# Side-chain requirements for a minibinder against a weevil odorant binding protein

A site lined with leucine and methionine offers ample nonpolar surface but few directional interactions to hold a partner in place. The odorant binding protein of Cylas formicarius posed this problem: a binder had to match the shape of a largely greasy surface while accommodating the polar and charged groups around it.

Target sequence: MNQLVLVMVLICSVYSQLQLPPERLQVVMKYNAECQKESKVPQMMLMNTLRGEFEEDDRLKNHLFCLGKRMNYIDGEGNFNETEIRKDMSTGLSNDRIEVAVKECLVRKATPIQTAFDSIHCISKEYRL

Starting minibinder, 77 residues: DFFFLFAAAILVAAVPENPNSEEFKEFLRELVEDNPDMVKRLVEQLEGSDYPDVKKLVKELKDALEEYEEKKEKEDS

Predicted structure:
Amino acid sequence: MNQLVLVMVLICSVYSQLQLPPERLQVVMKYNAECQKESKVPQMMLMNTLRGEFEEDDRLKNHLFCLGKRMNYIDGEGNFNETEIRKDMSTGLSNDRIEVAVKECLVRKATPIQTAFDSIHCISKEYRL
Amino acid sequence: DFFFLFAAAILVAAVPENPNSEEFKEFLRELVEDNPDMVKRLVEQLEGSDYPDVKKLVKELKDALEEYEEKKEKEDS
Repeated sequence: MNQLVLVMVLICSVYSQLQLPPERLQVVMKYNAECQKESKVPQMMLMNTLRGEFEEDDRLKNHLFCLGKRMNYIDGEGNFNETEIRKDMSTGLSNDRIEVAVKECLVRKATPIQTAFDSIHCISKEYRL
Repeated sequence: DFFFLFAAAILVAAVPENPNSEEFKEFLRELVEDNPDMVKRLVEQLEGSDYPDVKKLVKELKDALEEYEEKKEKEDS
């Protein structure tokens, strides 16, 4: 008699745990759209980063720098907010992988824009296996 | 969830008002070929969304996965 209710409660619990927080996703979508307008990065160039292709183009670099600043990962001088970056990595990587990513990828480069571009390209490799 | 937030934001911006764009559909085919598990997880995390743009993206991702799985079954037969 209560088995259907129990199954429905279990399904709802699992389902809510698998979903991204709606407010966080909406904020990131807003930042991405605003940064794309500023950078003028071509849509396909931005999508190609999901396949590991990071073209050395100032529009893509400006986009990733803009997004990094909006997300509070990097400031205008190229200084990383390591605490905020680690917080977001903890949901997708083990602690050992996080330490490797921080050590290898959060490296200052010649400019803040290059710093943002290279760091996210490097981190993306940790997520792809 | 950093990677999935980034991926979702990029793909939602790419979904045209006319979702029949062949360029976008071809990109999704290649993305699924490269990493079908990533695409499956992305659908799982987004499927409950009430936002219309996200729903459009989920439909396109599911279509690409179904096409991939049908193609794989025919190749195995």

Binding was never measured, and every structure and outcome described here was a computational prediction. Each design was made from the running best, initially the starting sequence, and compared with it. Edits always refer to the binder, and three-letter residue names refer to the target unless assigned to the binder.

## The first helix and its flanking contacts

Design 1 changed phenylalanine 6 to tryptophan, isoleucine 10 to phenylalanine and alanine 14 to tryptophan. Position 6 had rested against Leu50, Leu64 and Leu67, position 10 against Leu46, Met47 and Leu50, and position 14 against Gln43 and Met47. Against the target, these edits made for a worse predicted binder and were dropped. The larger rings reached additional residues, including Tyr73, Asn32 and Met44, but binder Phe24 lost Met47, suggesting that the bulk disturbed neighbouring packing.

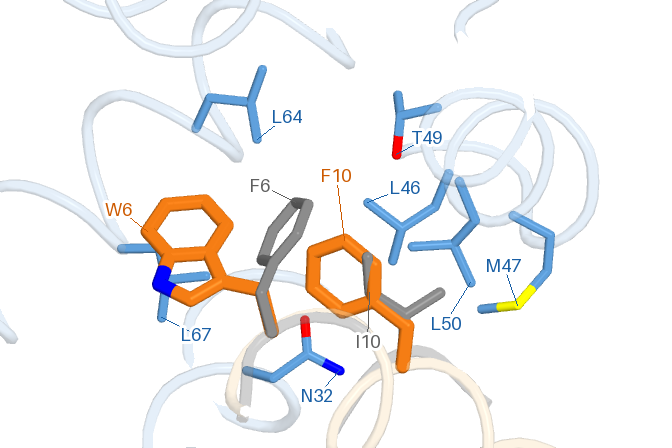
Isoleucine 10 to phenylalanine and phenylalanine 6 to tryptophan, with old side chains gray, new ones orange, and target residues including Leu46, Leu50 and Leu67 blue. In every panel, a dashed line is a polar contact in that particular model; a bond that most other predictions lack is treated as absent in the text.

Design 2 changed phenylalanine 2 to tyrosine and phenylalanine 27 to leucine. The former had touched Tyr73, the latter Met47 and Arg51. The pair was expected to lower affinity greatly and was discarded. The binder could not be placed reliably, so no contacts were available to explain the loss.

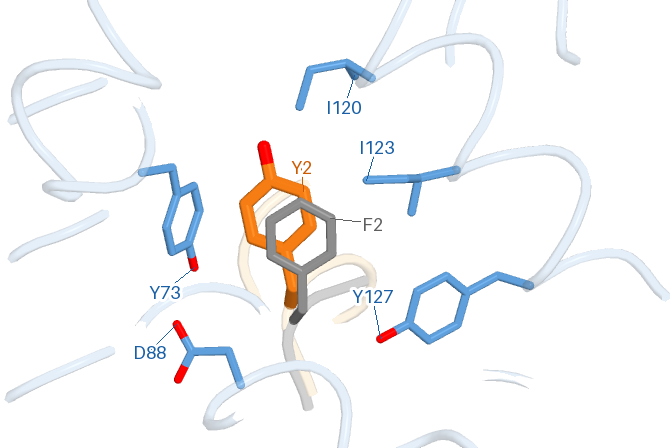
Phenylalanine 2 to tyrosine, with target Tyr73, Asp88, Ile123 and Tyr127.

Design 3 changed methionine 38 to arginine and glutamine 45 to serine, both in the third helix. The methionine had lacked a stable partner, while the glutamine lay against Leu20. The variant gave a predicted affinity gain and became the running best. The arginine hydrogen-bonded to the backbone of Tyr127, and the serine kept the Leu20 contact while adding a hydrogen bond between their backbones. Either edit may have helped secure this helix.

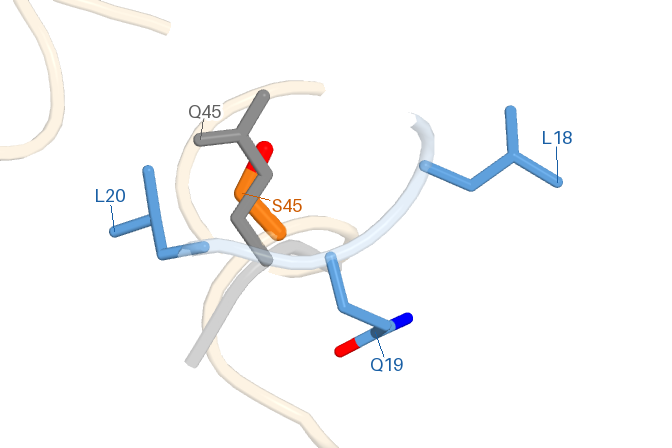
Glutamine 45 to serine, with target Leu18, Gln19 and Leu20.

Design 4 changed alanine 9 to methionine, aspartate 34 to methionine and asparagine 35 to tyrosine. The alanine had sat against Val28 and Met29, the aspartate had formed a salt bridge with Arg51, and the loop asparagine had grazed Leu129. The combination appeared highly detrimental to predicted binding and was rejected. No dependable arrangement emerged, although crowding at position 9 and removal of the charge pair were both plausible causes.

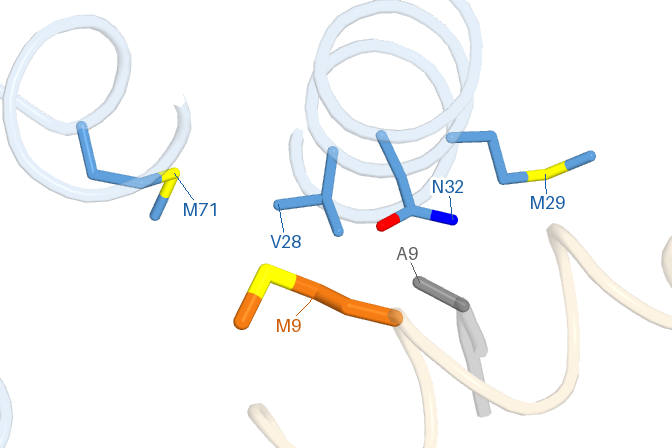
Alanine 9 to methionine, with target Val28, Met29, Asn32 and Met71.

## The target's C-terminus and the binder's N-terminus

Design 5 changed aspartate 34 to asparagine and arginine 38 to alanine, residues that had engaged Arg51 and the Tyr127 backbone, respectively. Assessed against the target, the variant was predicted to bind far less strongly than the running best, which was retained. The asparagine merely brushed Leu129, and the alanine settled against it. A neutral amide cannot form a salt bridge, which may explain the loss, though the two edits were not separated.

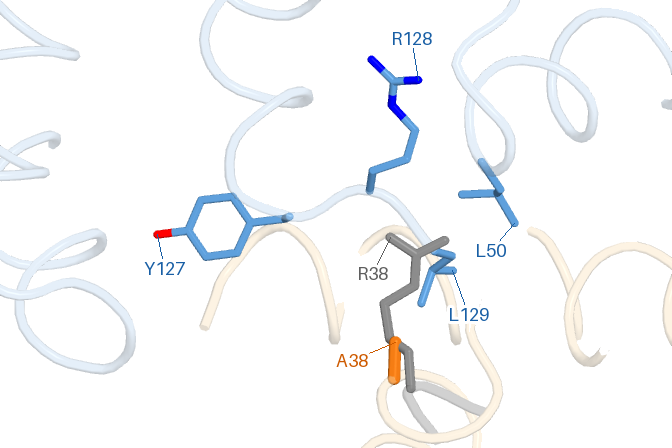
Arginine 38 to alanine, with target Leu50, Tyr127, Arg128 and Leu129.

Design 6 changed phenylalanine 2 to arginine, alanine 9 to isoleucine and valine 12 to methionine. The phenylalanine had contacted Tyr73, Asp88 and Tyr127, its backbone bonding to Thr91. The alanine had met Val28 and Met29, and the valine had just reached Met29. These edits made for a much worse predicted binder and were dropped. The complex had no reliable geometry, perhaps because a charge entered mostly nonpolar surroundings or because position 9 lacked room.

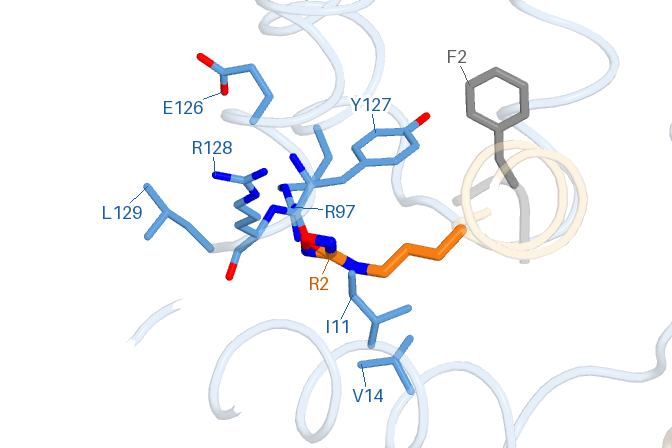
Phenylalanine 2 to arginine, with target Arg97, Glu126, Tyr127 and Arg128.

Design 7 changed aspartate 1 to methionine, leucine 5 to phenylalanine and arginine 38 to valine. The aspartate had skimmed Leu20, Thr91, Gly92 and Tyr127, the leucine had lain against Leu20, Arg24 and Leu25, and the arginine had bonded to Tyr127. The edits were expected to lower affinity sharply and were not kept. The methionine made backbone hydrogen bonds with Asp88 and Thr91, the phenylalanine added Pro21 and Val28, and the valine met Leu129. However, the third helix lost its backbone bonds to Gln19 and Leu20, possibly outweighing those additions.

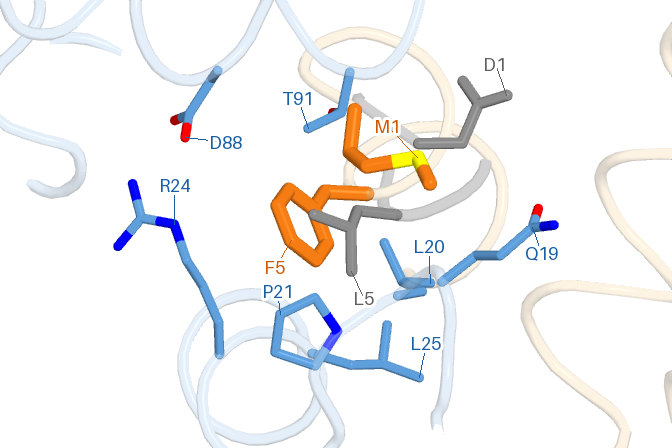
Aspartate 1 to methionine and leucine 5 to phenylalanine, with target Leu20, Arg24, Asp88 and Thr91.

## The rim of the interface

Design 8 changed phenylalanine 4 to leucine, alanine 13 to asparagine and serine 49 to asparagine. The phenylalanine had touched Leu20, the alanine had lightly met Asn32, Gln36 and Gln43, and the serine had lacked a regular partner. A predicted gain in affinity made this variant the running best. The leucine retained Leu20, binder Asn13 hydrogen-bonded to the Met29 backbone, and binder Asn49 grazed Pro22 and Leu25. New packing against Leu25, Val28 and Met29 suggested a better-seated first helix, although binder Arg38 lost its bond to Tyr127.

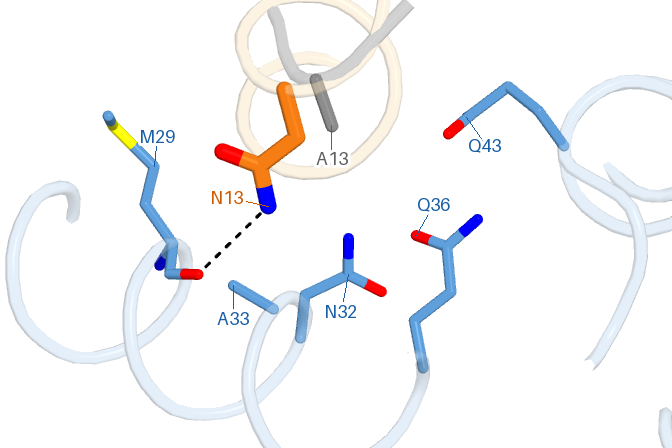
Alanine 13 to asparagine, with target Met29, Asn32, Gln36 and Gln43.

Design 9 changed aspartate 1 to asparagine and tyrosine 51 to aspartate, both in loops. The former had touched Gly92, the latter Gln26 and Met29. The edits appeared roughly inconsequential for predicted binding and were not adopted. The asparagine made only glancing contacts, and the new aspartate hydrogen-bonded to Gln26, perhaps compensating for the missing ring.

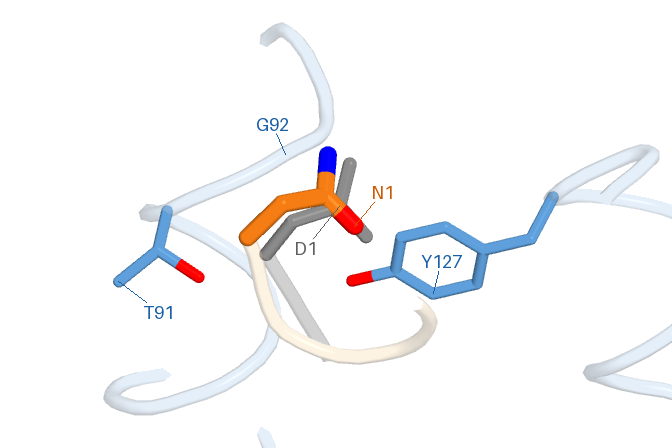
Aspartate 1 to asparagine, with target Thr91, Gly92 and Tyr127.

Design 10 changed phenylalanine 3 to tryptophan, alanine 14 to valine and glutamate 44 to arginine. Position 3 had contacted Leu50 and Tyr127, position 14 had contacted Gln43, and position 44 had made a backbone hydrogen bond to Gln19. The variant was modelled to bind about as strongly as the running best, which stayed in place. The tryptophan kept Tyr127 and bonded to the Leu50 backbone, while the valine added Met47. The Gln19 bond survived, presumably because it did not involve the binder's side chain.

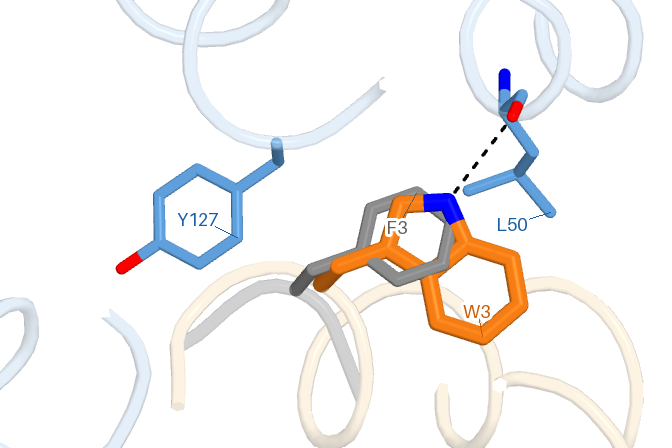
Phenylalanine 3 to tryptophan, with target Leu50 and Tyr127.

Design 11 changed proline 16 to glutamine, aspartate 37 to arginine and glutamate 44 to methionine. Only the glutamate had consistently engaged the target, through its backbone bond to Gln19. Together the edits made for a better predicted binder, which became the running best. The glutamine brushed Met29, the arginine found no lasting partner, and the methionine preserved the backbone bond. Elsewhere, binder Phe2 gained Ile85 and Met89. The local contacts explained little, so an indirect effect of helix stability or charge seemed possible.

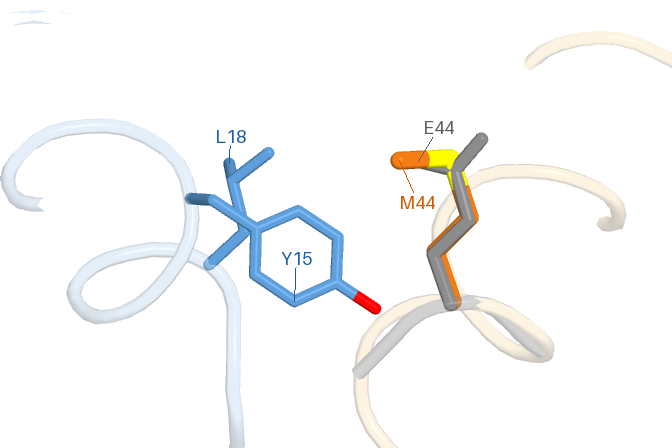
Glutamate 44 to methionine, with target Tyr15 and Leu18.

## The aromatic contacts and the Arg51 patch

Design 12 changed phenylalanine 3 to methionine, asparagine 13 to phenylalanine and phenylalanine 27 to arginine. Position 3 had touched Leu50 and Tyr127, position 13 had by then bonded to Asn32, and position 27 had covered Met47 and Arg51. The edits were expected to lower affinity and were discarded. The methionine met Ser124 and Tyr127, the new ring met Ala33 and Gln36, and the arginine lay along Met44 and Met47, bonding to Asn48. These contacts apparently failed to replace those given up with Asn32 and Arg51.

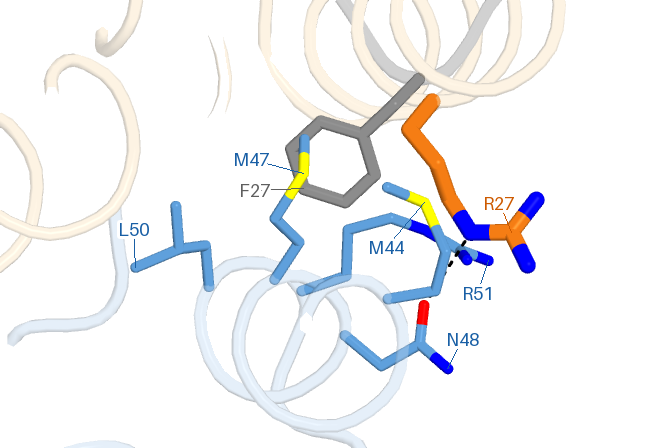
Phenylalanine 27 to arginine, with target Met44, Met47, Asn48 and Arg51.

Design 13 changed phenylalanine 6 to tryptophan, arginine 38 to methionine and glutamate 47 to arginine. The ring had nestled among Val28, Leu67, Met71 and Tyr73, the arginine had lain near the like-charged Arg128, and the glutamate had grazed Gln19. The variant showed a predicted affinity loss and was set aside. The tryptophan contacted only Leu64 and Leu67, the methionine skimmed Leu50, and the new arginine reached Tyr15. Binder Phe2 lost Ile85, Asp88 and Met89, again suggesting that tryptophan at position 6 disturbed packing elsewhere.

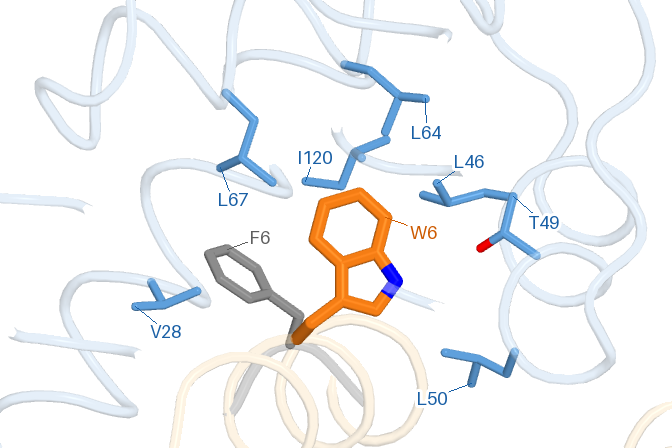
Phenylalanine 6 to tryptophan, with target Val28, Leu50, Leu64 and Leu67.

Design 14 changed leucine 4 to methionine and phenylalanine 27 to isoleucine. The leucine had rested on Leu20, the ring on Met47 and Arg51. The pair appeared strongly detrimental to computed binding and was rejected. The methionine kept Leu20, but the isoleucine touched Met44 and Met47 without Arg51, and binder Asp34 lost its salt bridge. The aromatic face may have held Arg51 in position for that pairing.

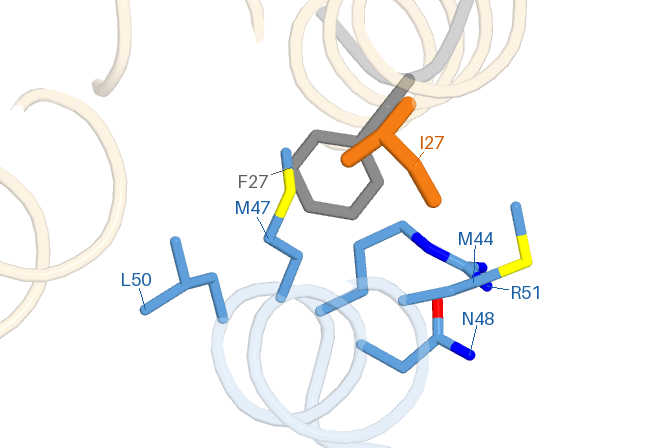
Phenylalanine 27 to isoleucine, with target Met44, Met47 and Arg51.

## The small side chains along the first helix

Design 15 changed aspartate 1 to valine, alanine 7 to tryptophan and alanine 14 to serine. The aspartate had touched Gly92 and made a backbone bond to Thr91, while the alanines had met Leu50 and Gln43, respectively. The variant was predicted to bind much less strongly than the running best and was dropped. The valine added backbone bonding to Asp88, the tryptophan bonded to Thr49, and the serine to Gln43. Yet binder Phe2 lost its packing against Ile85, Asp88 and Met89, which may have mattered more.

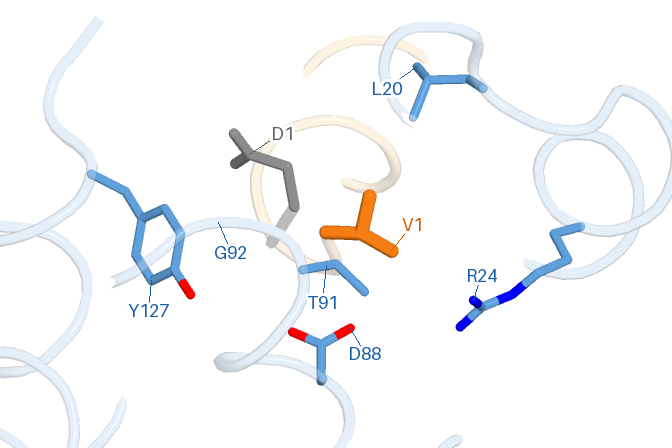
Aspartate 1 to valine, with target Asp88, Thr91 and Gly92.

Design 16 changed alanine 8 to valine, isoleucine 10 to proline and leucine 11 to methionine. The alanine had contacted Leu25, the isoleucine Leu46, Met47 and Leu50, and the leucine Leu50. These edits were expected to reduce affinity greatly and were not kept. The valine retained Leu25, but the proline packed only against Leu46, with a backbone bond to Gln43, and the methionine scarcely reached Met47 and Leu50. Proline lacks an amide hydrogen and probably also distorted the helix.

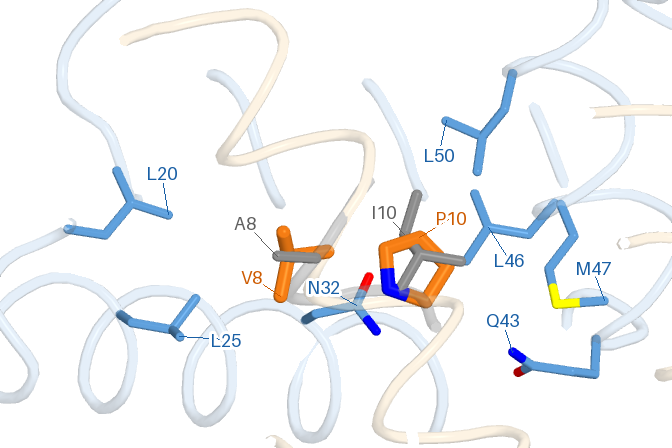
Isoleucine 10 to proline and alanine 8 to valine, with target Leu25, Gln43, Leu46 and Leu50.

Design 17 changed phenylalanine 3 to valine, alanine 9 to serine and phenylalanine 24 to valine. Position 3 had touched Leu50 and Tyr127, position 9 Val28 and Met29, and position 24 Met47. Predicted affinity was near parity, and the running best stood. The valines kept Tyr127 and Met47, respectively, while the serine preserved its packing and hydrogen-bonded to Asn32. Neither ring seemed essential, and serine was apparently small enough to fit.

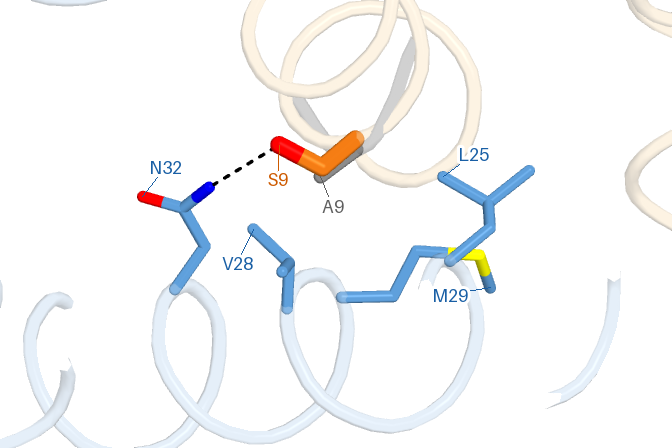
Alanine 9 to serine, with target Val28, Met29 and Asn32.

## The interface as a whole

Design 11 was the best overall and was predicted to bind far better than the start. It combined its own edits with those of designs 3 and 8.

Final sequence: DFFLLFAAAILVNAVQENPNSEEFKEFLRELVEDNPRRVKRLVMSLEGNDYPDVKKLVKELKDALEEYEEKKEKEDS

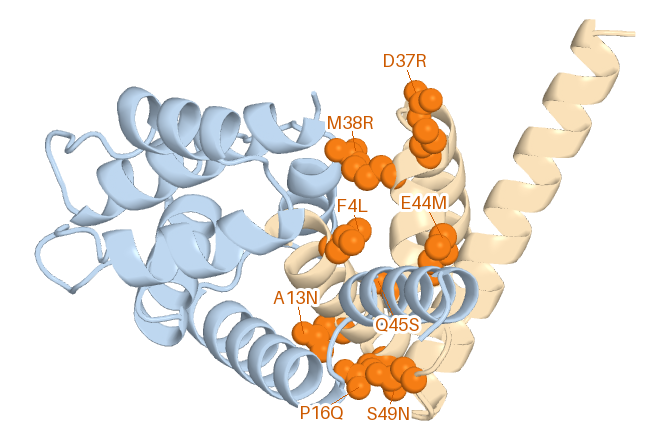
The final complex, with the target pale blue, the binder pale orange, and side chains that differ from the start as orange spheres.

The predictions favored a closely fitted, nonpolar first helix. Binder Phe2 lay among Tyr73, Ile85, Met89, Ile123 and Tyr127, and binder Phe6 among Val28, Leu67, Met71 and Tyr73. Binder Leu5 covered Leu20 and Leu25, and binder Ile10 covered Leu46, Met47 and Leu50. Position 9 suited a small residue, and position 13 a hydrogen-bonding asparagine. On the second helix, the favored arrangement surrounded target Arg51 with the ring of binder Phe27 and the carboxylates of binder Glu30 and Asp34. On the third, it combined arginine at position 38 with backbone bonds from binder Met44 and Ser45 to target Gln19 and Leu20.

Because edits came in groups, these individual preferences remained inferences. Binder positions 3, 24, 44 and 51 tolerated varied side chains. The predictions argued against tryptophan at 6 or 7, bulk at 9, phenylalanine or proline at 10, neutralizing position 34, and replacing arginine 38 or the phenylalanines at 2 and 27.